Mutational analysis of a minibinder against Protease I

The target is Protease I: MANELSGKRVAILAASGVEQVELEQPRKAADDAGASTTLISVDTGEIQAMNGDINPGDTFSVDRAIADVSADDFDALILPGGTCNPDTLRQNGDVIAFVQAIAGAGKPIAAICHAPWTLVEADLVRGKRLTSFPSLRTDIRNAGGDVVDEQVVVDQGLITSRNPDDLDAFCATIVKEFA

The starting minibinder is: SKRLAFLEFVLPYFRDAVLAAVAEVDLEKNPAEVLRAARDRVLGHYRPYFDQALKEYSDDEIREVLRRFVAAQ

The two are predicted to dock like this:
């Protein structure tokens, strides 16, 4: 797995409420494959990760605030889950514009768990096959997505998975598809 | 700060519940009671956030973050 992502600049976009393992494992997988990963959030400082949505985990230092980045700075995007995380992200206009710009440039996006709420807000699920945490399935379908219950789905540059049990496959697919 | 990051996330995320609580409870005298009052105003799914904050933080820490939260409104 040594250098599949050498030279790739990978954005990881998360706010407080992010599921800790869904931030940590994809970041580690991308870093181990040679990528340069950047944690972007709504503000500078620290974000509070959660375990199982409701139990506080570790904090993570934000590398860049969303207002200070451009889609041109990155080759790919990872959207971890949790519930409060994507709920916060989808309300931020700079976040939505950034995610839309990544997709509009044809760059791959990986999203797990509840992360597709941000994609729904950005109108990026229409006409795509994807999966998510089960509670989002009706939201995705109503937004025009072809939602399925599968461990990993890849369609039109969008990589999706359902929950932490899918992380091994999600991370392997990120390394393959972001290369 | 790292130490206070969880509480600094919780208060603005549940802004309306916290503002209603500070209108009823003197945050200087009873900072933990502000969190309990806010907890009673949120959906049951979110009440563990307040319970964890009450478990994790001292009255002085809660008071300090509440002061900053109110000042930022």
């Amino acid at each position: 797995m040594a250098n599949e992502l050498s030279g790739k600049r990978v954005a990881i976009l998360a706010a407080s409420g992010v599921e800790q393992v869904e931030l940590e494992q994809p970041r580690k997988a991308a870093d181990d494959a040679g990528a340069s990963t950047t944690l972007i959030s709504v503000d500078t400082g620290e974000i509070q990760a959660m375990n199982g949505d409701i139990n506080p985990g570790d904090t993570f230092s934000v590398d860049r605030a969303i207002a200070d980045v451009s889609a041109d700075d990155f080759d790919a995007l990872i959207l971890p889950g949790g519930t409060c995380n994507p709920d916060t992200l989808r309300q931020n206009g700079d976040v939505i514009a950034f995610v839309q710009a990544i997709a509009g440039a044809g760059k791959p996006i990986a999203a797990i768990c509840h992360a597709p709420w941000t994609l729904v807000e950005a109108d990026l699920v229409r006409g795509k096959r994807l999966t998510s945490f089960p509670s989002l399935r009706t939201d995705i379908r109503n937004a025009g997505g072809d939602v399925v219950d599968e461990q990993v789905v890849v369609d039109q540059g969008l990589i999706t998975s359902r929950n932490p049990d899918d992380l091994d496959a999600f991370c392997a697919t990120i390394v393959k598809e972001f290369a | 700060s790292k130490r206070l990051a969880f509480l600094e996330f919780v208060l603005p995320y549940f802004r309306d519940a916290v503002l209603a609580a500070v209108a009823e409870v003197d945050l200087e005298k009873n900072p933990a009671e502000v969190l309990r009052a806010a907890r009673d105003r949120v959906l049951g799914h979110y009440r563990p956030y307040f319970d964890q904050a009450l478990k994790e933080y001292s009255d002085d820490e809660i008071r300090e973050v509440l002061r900053r939260f109110v000042a930022a409104q």

All structures and outcomes are computed rather than measured, with effects on binding predicted from modelled interfaces.

Trial 1 applies K2W+F6H+Y13F+Q52K to the starting design, the initial reference. Binder K2 lies against target E46, and F6 touches target Q48, M50 and P56, with a backbone hydrogen bond to Q48. Binder Y13 contacts target C84 and hydrogen-bonds to D87, while Q52 rests on target P56. The variant scores far below the reference. It cannot be placed reliably on the target, and no single mutation can be blamed.

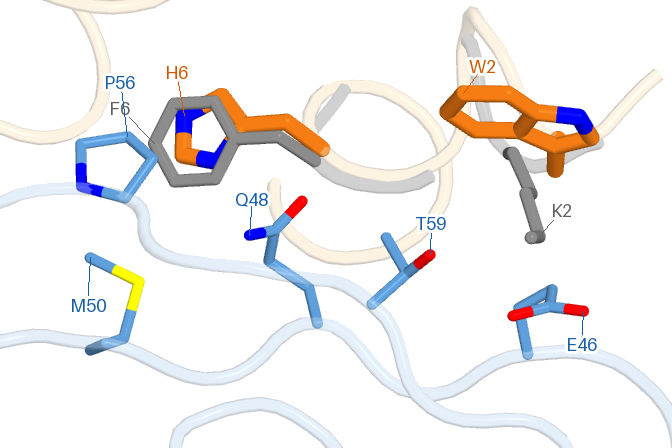
F6H and K2W are overlaid on the reference pose, with old side chains gray, new ones orange and target E46, Q48, M50, P56 and T59 blue. Here and below, any dashes link polar atoms that lie close in one sampled model; the text goes by what most predictions agree on, which may be fewer bonds.

Trial 2 tests A5V+F6L+Y13H+Y46K, again replacing the interface rings of binder F6 and Y13. Binder A5 only grazes target Q48 and T59, and Y46 grazes target C84. The predicted effect is about neutral, and the reference stays. V5 packs against target Q48 and P56, and K46 forms a salt bridge with target D87, but L6 keeps only target P56 and H13 only target C84. Contacts also shift elsewhere, so gains may be offsetting losses.

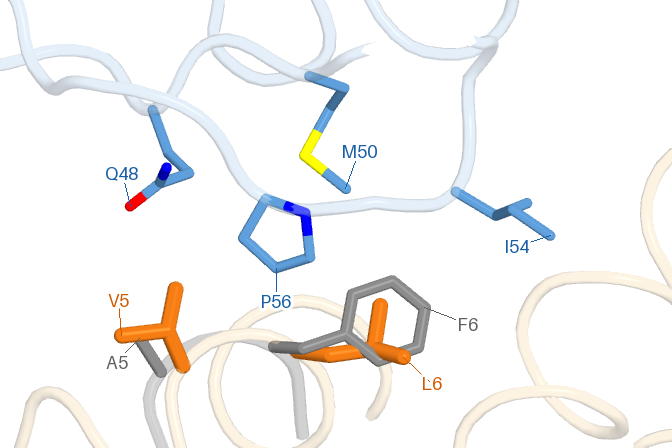
F6L and A5V are shown in the variant's pose near target Q48, M50, I54 and P56.

Trial 3 makes A17I in helix 2, where the alanine has no stable target contact. The mutation is expected to hurt greatly, and no dependable binding pose emerges. A bulkier, branched side chain might disturb the binder's own packing.

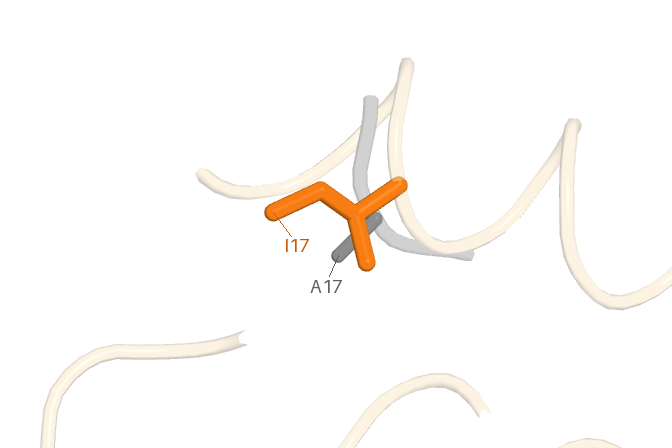
A17I is overlaid on the reference pose, with no target residue nearby.

Trial 4, Y13T, replaces the helix 1 tyrosine that meets target C84 and D87. It scores below the reference. The variant's placement is uncertain, but threonine is probably too short to offer both the ring's packing surface and a hydroxyl within reach of target D87.

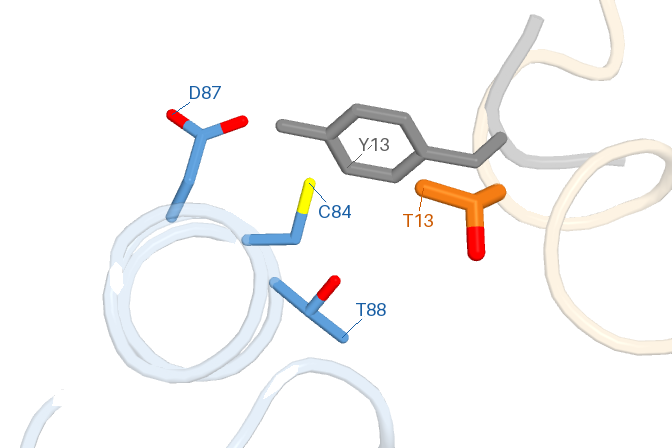
Y13T is shown with target C84, D87 and T88.

Trial 5 introduces Y49H in helix 4. This tyrosine sits against target M50, I54 and C84 and hydrogen-bonds to the backbone of target D53. The predicted effect is strongly negative, with no reliable pose. Histidine is smaller and more polar, so it likely covers this hydrophobic patch poorly and falls short of the backbone.

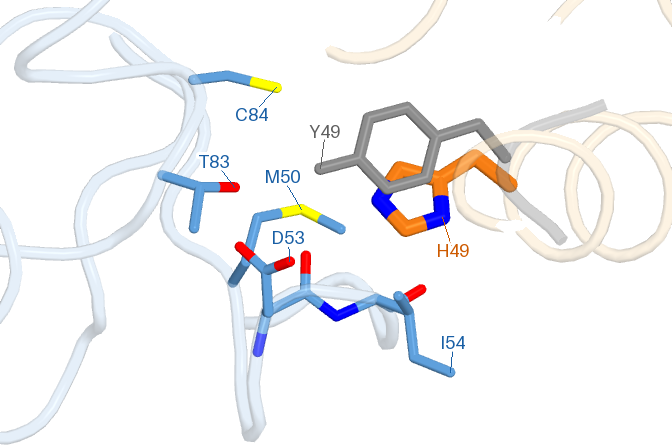
Y49H is overlaid on the reference pose beside target M50, D53, I54, T83 and C84.

Trial 6 combines K2S+Y13Q+A17I+A53L. Binder K2 touches target E46 and Y13 touches target C84 and D87, whereas neither alanine has a steady contact. The combination scores far below the reference and has no well-defined placement. A17I, already damaging alone, could account for this, although the other mutations may contribute.

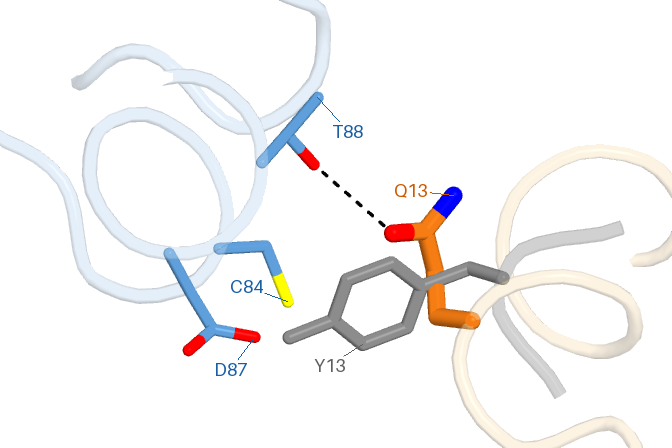
Y13Q is shown with target C84, D87 and T88.

Trial 7, Q52T, changes the helix 4 glutamine resting on target P56. The mutation is expected to help and is carried into the new reference. T52 touches the same proline, so the contacts alone do not explain the gain. Its compact, methyl-bearing side chain may suit the nonpolar ring better.

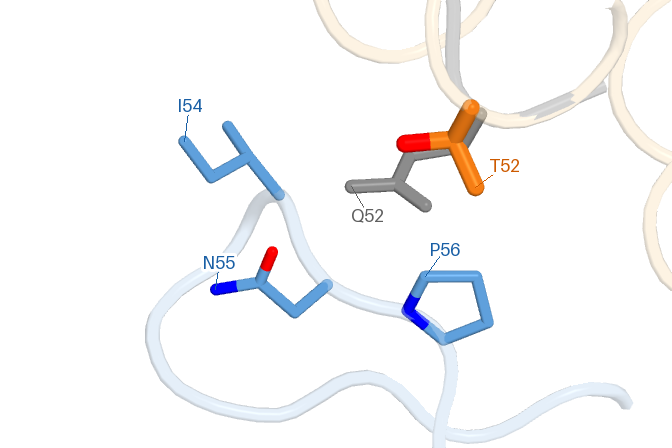
Q52T is shown with target I54, N55 and P56.

Trial 8 makes F9Y in helix 1, where the phenylalanine lies against target S16, G17, Q48 and C84. The variant scores far below the reference and cannot be positioned with confidence. Since only a hydroxyl is added, the site probably lacks the room or the hydrogen-bond partner to accept it.

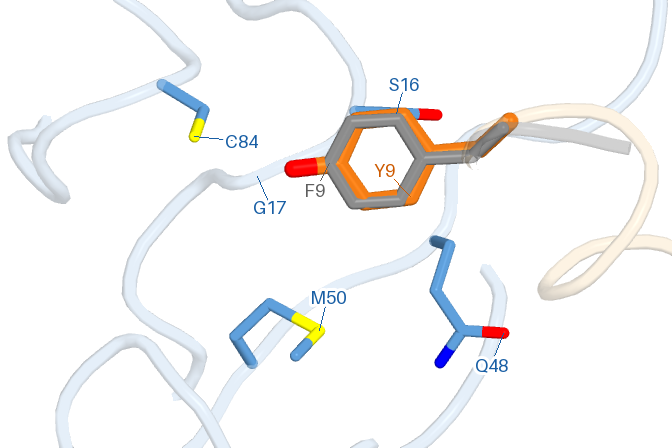
F9Y is shown with target S16, G17, Q48, M50 and C84.

Trial 9, Y13R, returns to the tyrosine that packs against target C84 and hydrogen-bonds to D87. The predicted effect is strongly negative. R13 still touches target C84 and forms a salt bridge with D87, so the contacts give no clear cause. The charge pair may not compensate for exchanging a rigid ring for a flexible chain that is costly to strip of water.

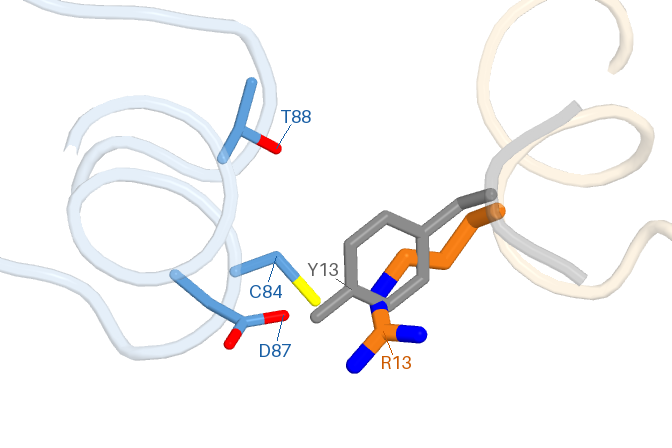
Y13R is shown with target C84, D87 and T88.

Trial 10 tests E56T at a helix 4 position without a lasting target contact. It scores above the reference and is retained alongside Q52T. Binder T56 makes no steady contact either, so any benefit is presumably indirect, perhaps from removing a negative charge from a binder facing an acidic target.

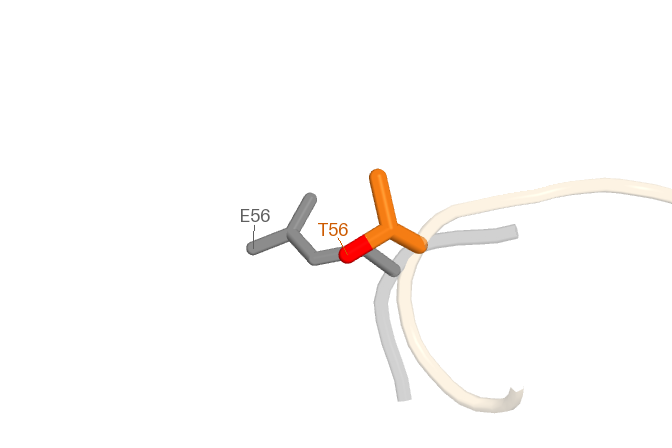
E56T is shown with no target residue close enough to draw.

Trial 11 applies F9N+Y13W+H45Y+T52M. In helix 1, F9 meets target S16, G17, Q48 and C84, and Y13 meets target C84 and D87. In helix 4, H45 hydrogen-bonds to target D53 and touches I54, while T52 contacts target P56. The set is expected to hurt severely, and no trustworthy pose results. Losing the ring at binder position 9 is a plausible cause, but it is not isolated.

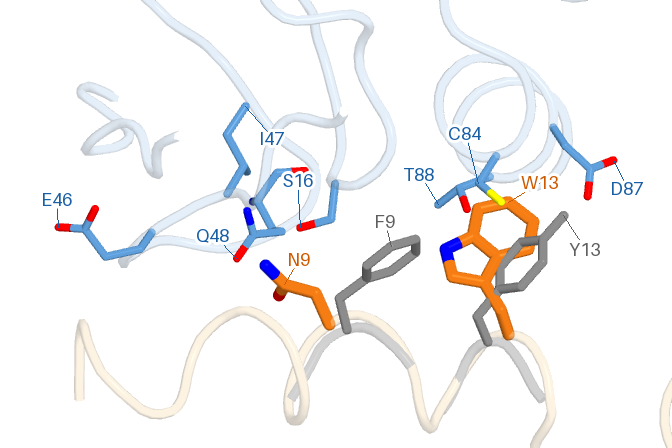
F9N and Y13W are overlaid on the reference pose near target S16, Q48, C84 and D87.

Trial 12 introduces K2Y+Y46H+P48Q+Y49R. Binder K2 contacts target E46, binder Y46 and P48 brush target C84 and I54 respectively, and Y49 engages target M50, D53, I54 and C84. The variant scores far below the reference, with its placement unresolved. Putting a charged arginine on the hydrophobic patch may be costly, consistent with Y49H, though the mutations cannot be separated.

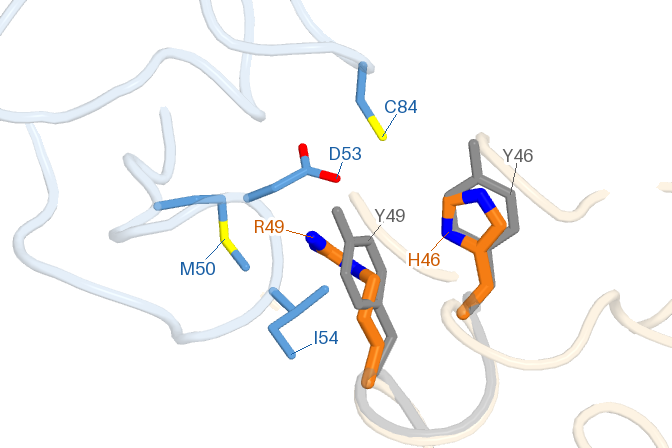
Y49R and Y46H are overlaid on the reference pose near target M50, D53, I54 and C84.

Trial 13, S58T, alters a loop serine that makes no steady target contact. It scores about level with the reference and is not adopted. T58 also stays off the interface, where an extra methyl group appears to matter little.

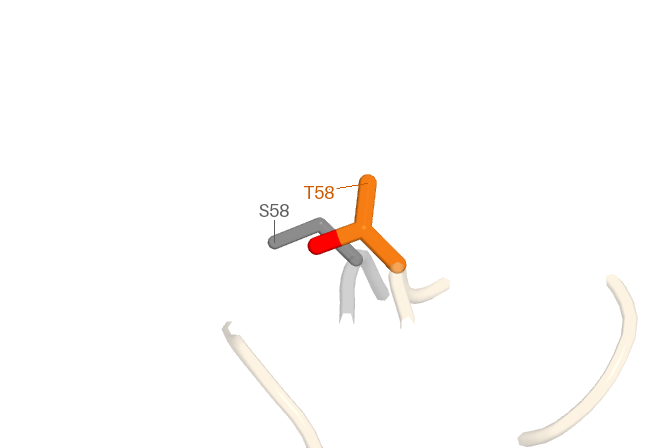
S58T is shown with no target residue nearby.

Trial 14 combines E28P+H45D+P48G+R67E. Binder H45 engages target D53 and I54, and P48 lightly touches target I54. Binder E28, in a loop, and R67, in helix 5, have no stable contacts with the target. The predicted effect is strongly negative. D45 loses the hydrogen bond and only grazes target I54, while G48, P28 and E67 make no steady contact. Repulsion between binder D45 and target D53 is plausible, as is destabilization of the binder by the other mutations.

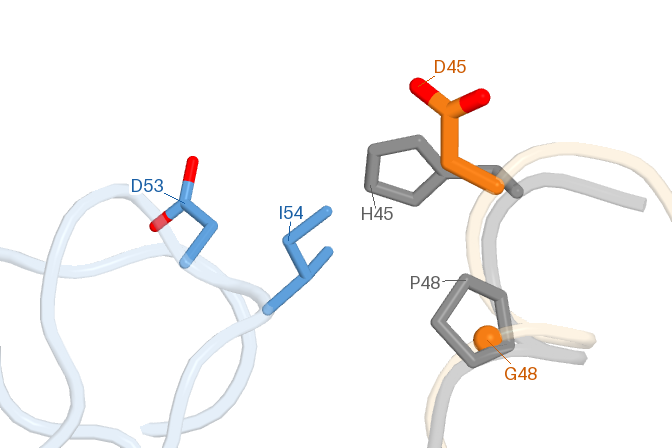
H45D and P48G are shown with target D53 and I54.

Trial 15 tests S1K+A5Q+F9N+P48D. Binder F9 is seated against target S16, G17, Q48 and C84. The others make glancing contacts: S1 with target E46, A5 with target E46, Q48 and T59, and P48 with target I54. These mutations are expected to hurt greatly, and the complex has no dependable pose. F9N is shared with trial 11, which casts suspicion on it without proving it responsible.

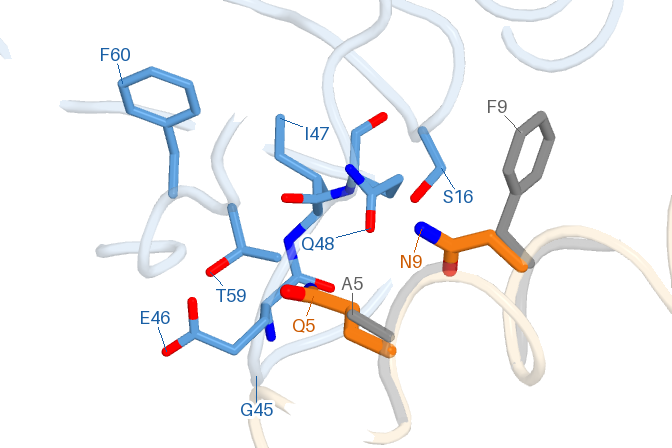
F9N and A5Q are overlaid on the reference pose near target S16, E46, Q48 and T59.

Trial 16 makes R3Y at a helix 1 position with no stable target contact. The variant scores far below the reference. Y3 does not engage the target either, but binder H45 loses its hydrogen bond to target D53 while binder P48 settles against target I54. This suggests an indirect shift of the interface, for reasons that are unclear.

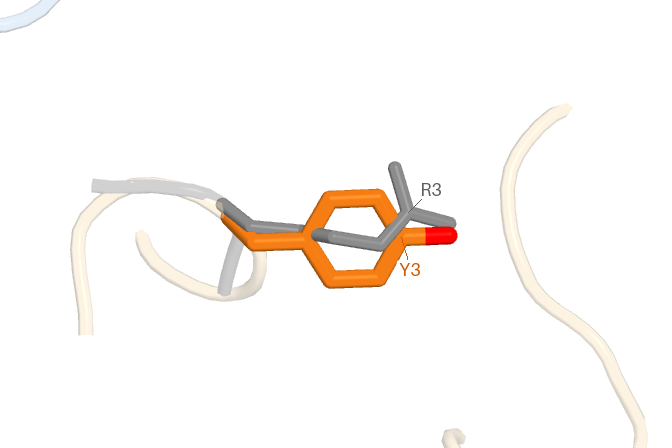
R3Y is shown with no target residue close enough to draw.

Trial 17 applies R3Y+A5V+P12N+S58T. Binder A5 skims target E46, Q48 and T59, while R3, P12 and S58 have no steady target contacts. The predicted effect is strongly positive, and the variant becomes the reference. V5 now packs against those target strand residues, whereas Y3, N12 and T58 remain off the interface. In helix 4, binder Y46 gains a hydrogen bond to target T83 and packing against C84, and binder P48 closes onto target I54. Valine plausibly fills space that alanine leaves open, but A5V is never tested alone and also appears in the neutral trial 2. P12N is likewise not isolated. Because R3Y alone is strongly negative and S58T alone is neutral, the effects seem to depend on their combination.

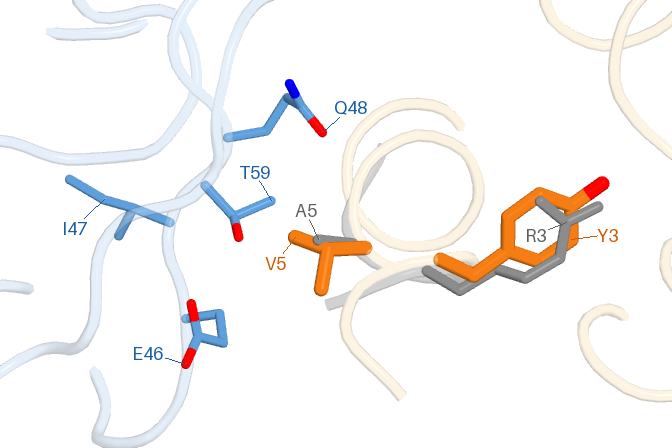
A5V and R3Y are shown with target E46, I47, Q48 and T59.

The best design overall carries R3Y+A5V+P12N+Q52T+E56T+S58T, scores far above the starting design and has a confidently predicted interface. Its sequence is: SKYLVFLEFVLNYFRDAVLAAVAEVDLEKNPAEVLRAARDRVLGHYRPYFDTALKTYTDDEIREVLRRFVAAQ

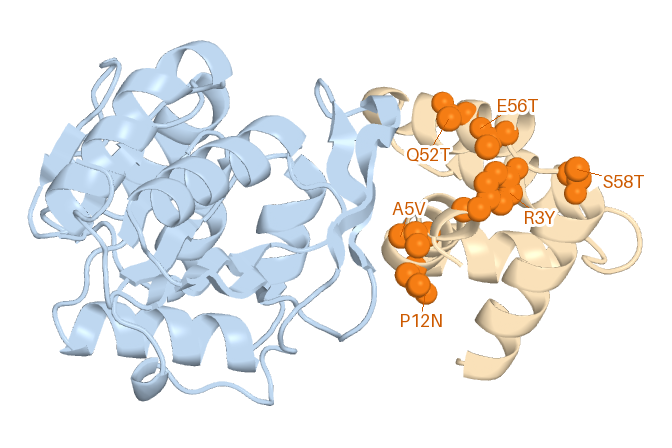
The final complex is shown with the target pale blue, the binder pale orange and side chains that differ from the start as orange spheres.

Against this target, the predictions favor a largely aromatic interface built from binder helices 1 and 4. The clearest preferences are phenylalanine at position 9, against target S16, G17, Q48, M50 and C84, and tyrosines at 13 and 49. Each tyrosine pairs packing with a hydrogen bond, Y13 at target C84 and D87, and Y49 at target M50, I54 and C84 and the D53 backbone. Binder F6 covers target Q48, M50 and P56, while binder H45 and Y46 hydrogen-bond to target D53 and T83 respectively, although these positions are varied only in combinations.

Around that core, the predictions favor compact side chains: threonine at binder position 52 against target P56 and, less certainly, valine at 5 against the target strands and proline at 48 against target I54. Threonine is also preferred to glutamate at binder position 56, outside the interface. They disfavor an added hydroxyl at 9, threonine or arginine at 13 even when the latter forms a salt bridge, and histidine at 49. Larger side chains away from the interface also call for caution, since A17I and R3Y are each predicted to weaken binding sharply when made alone.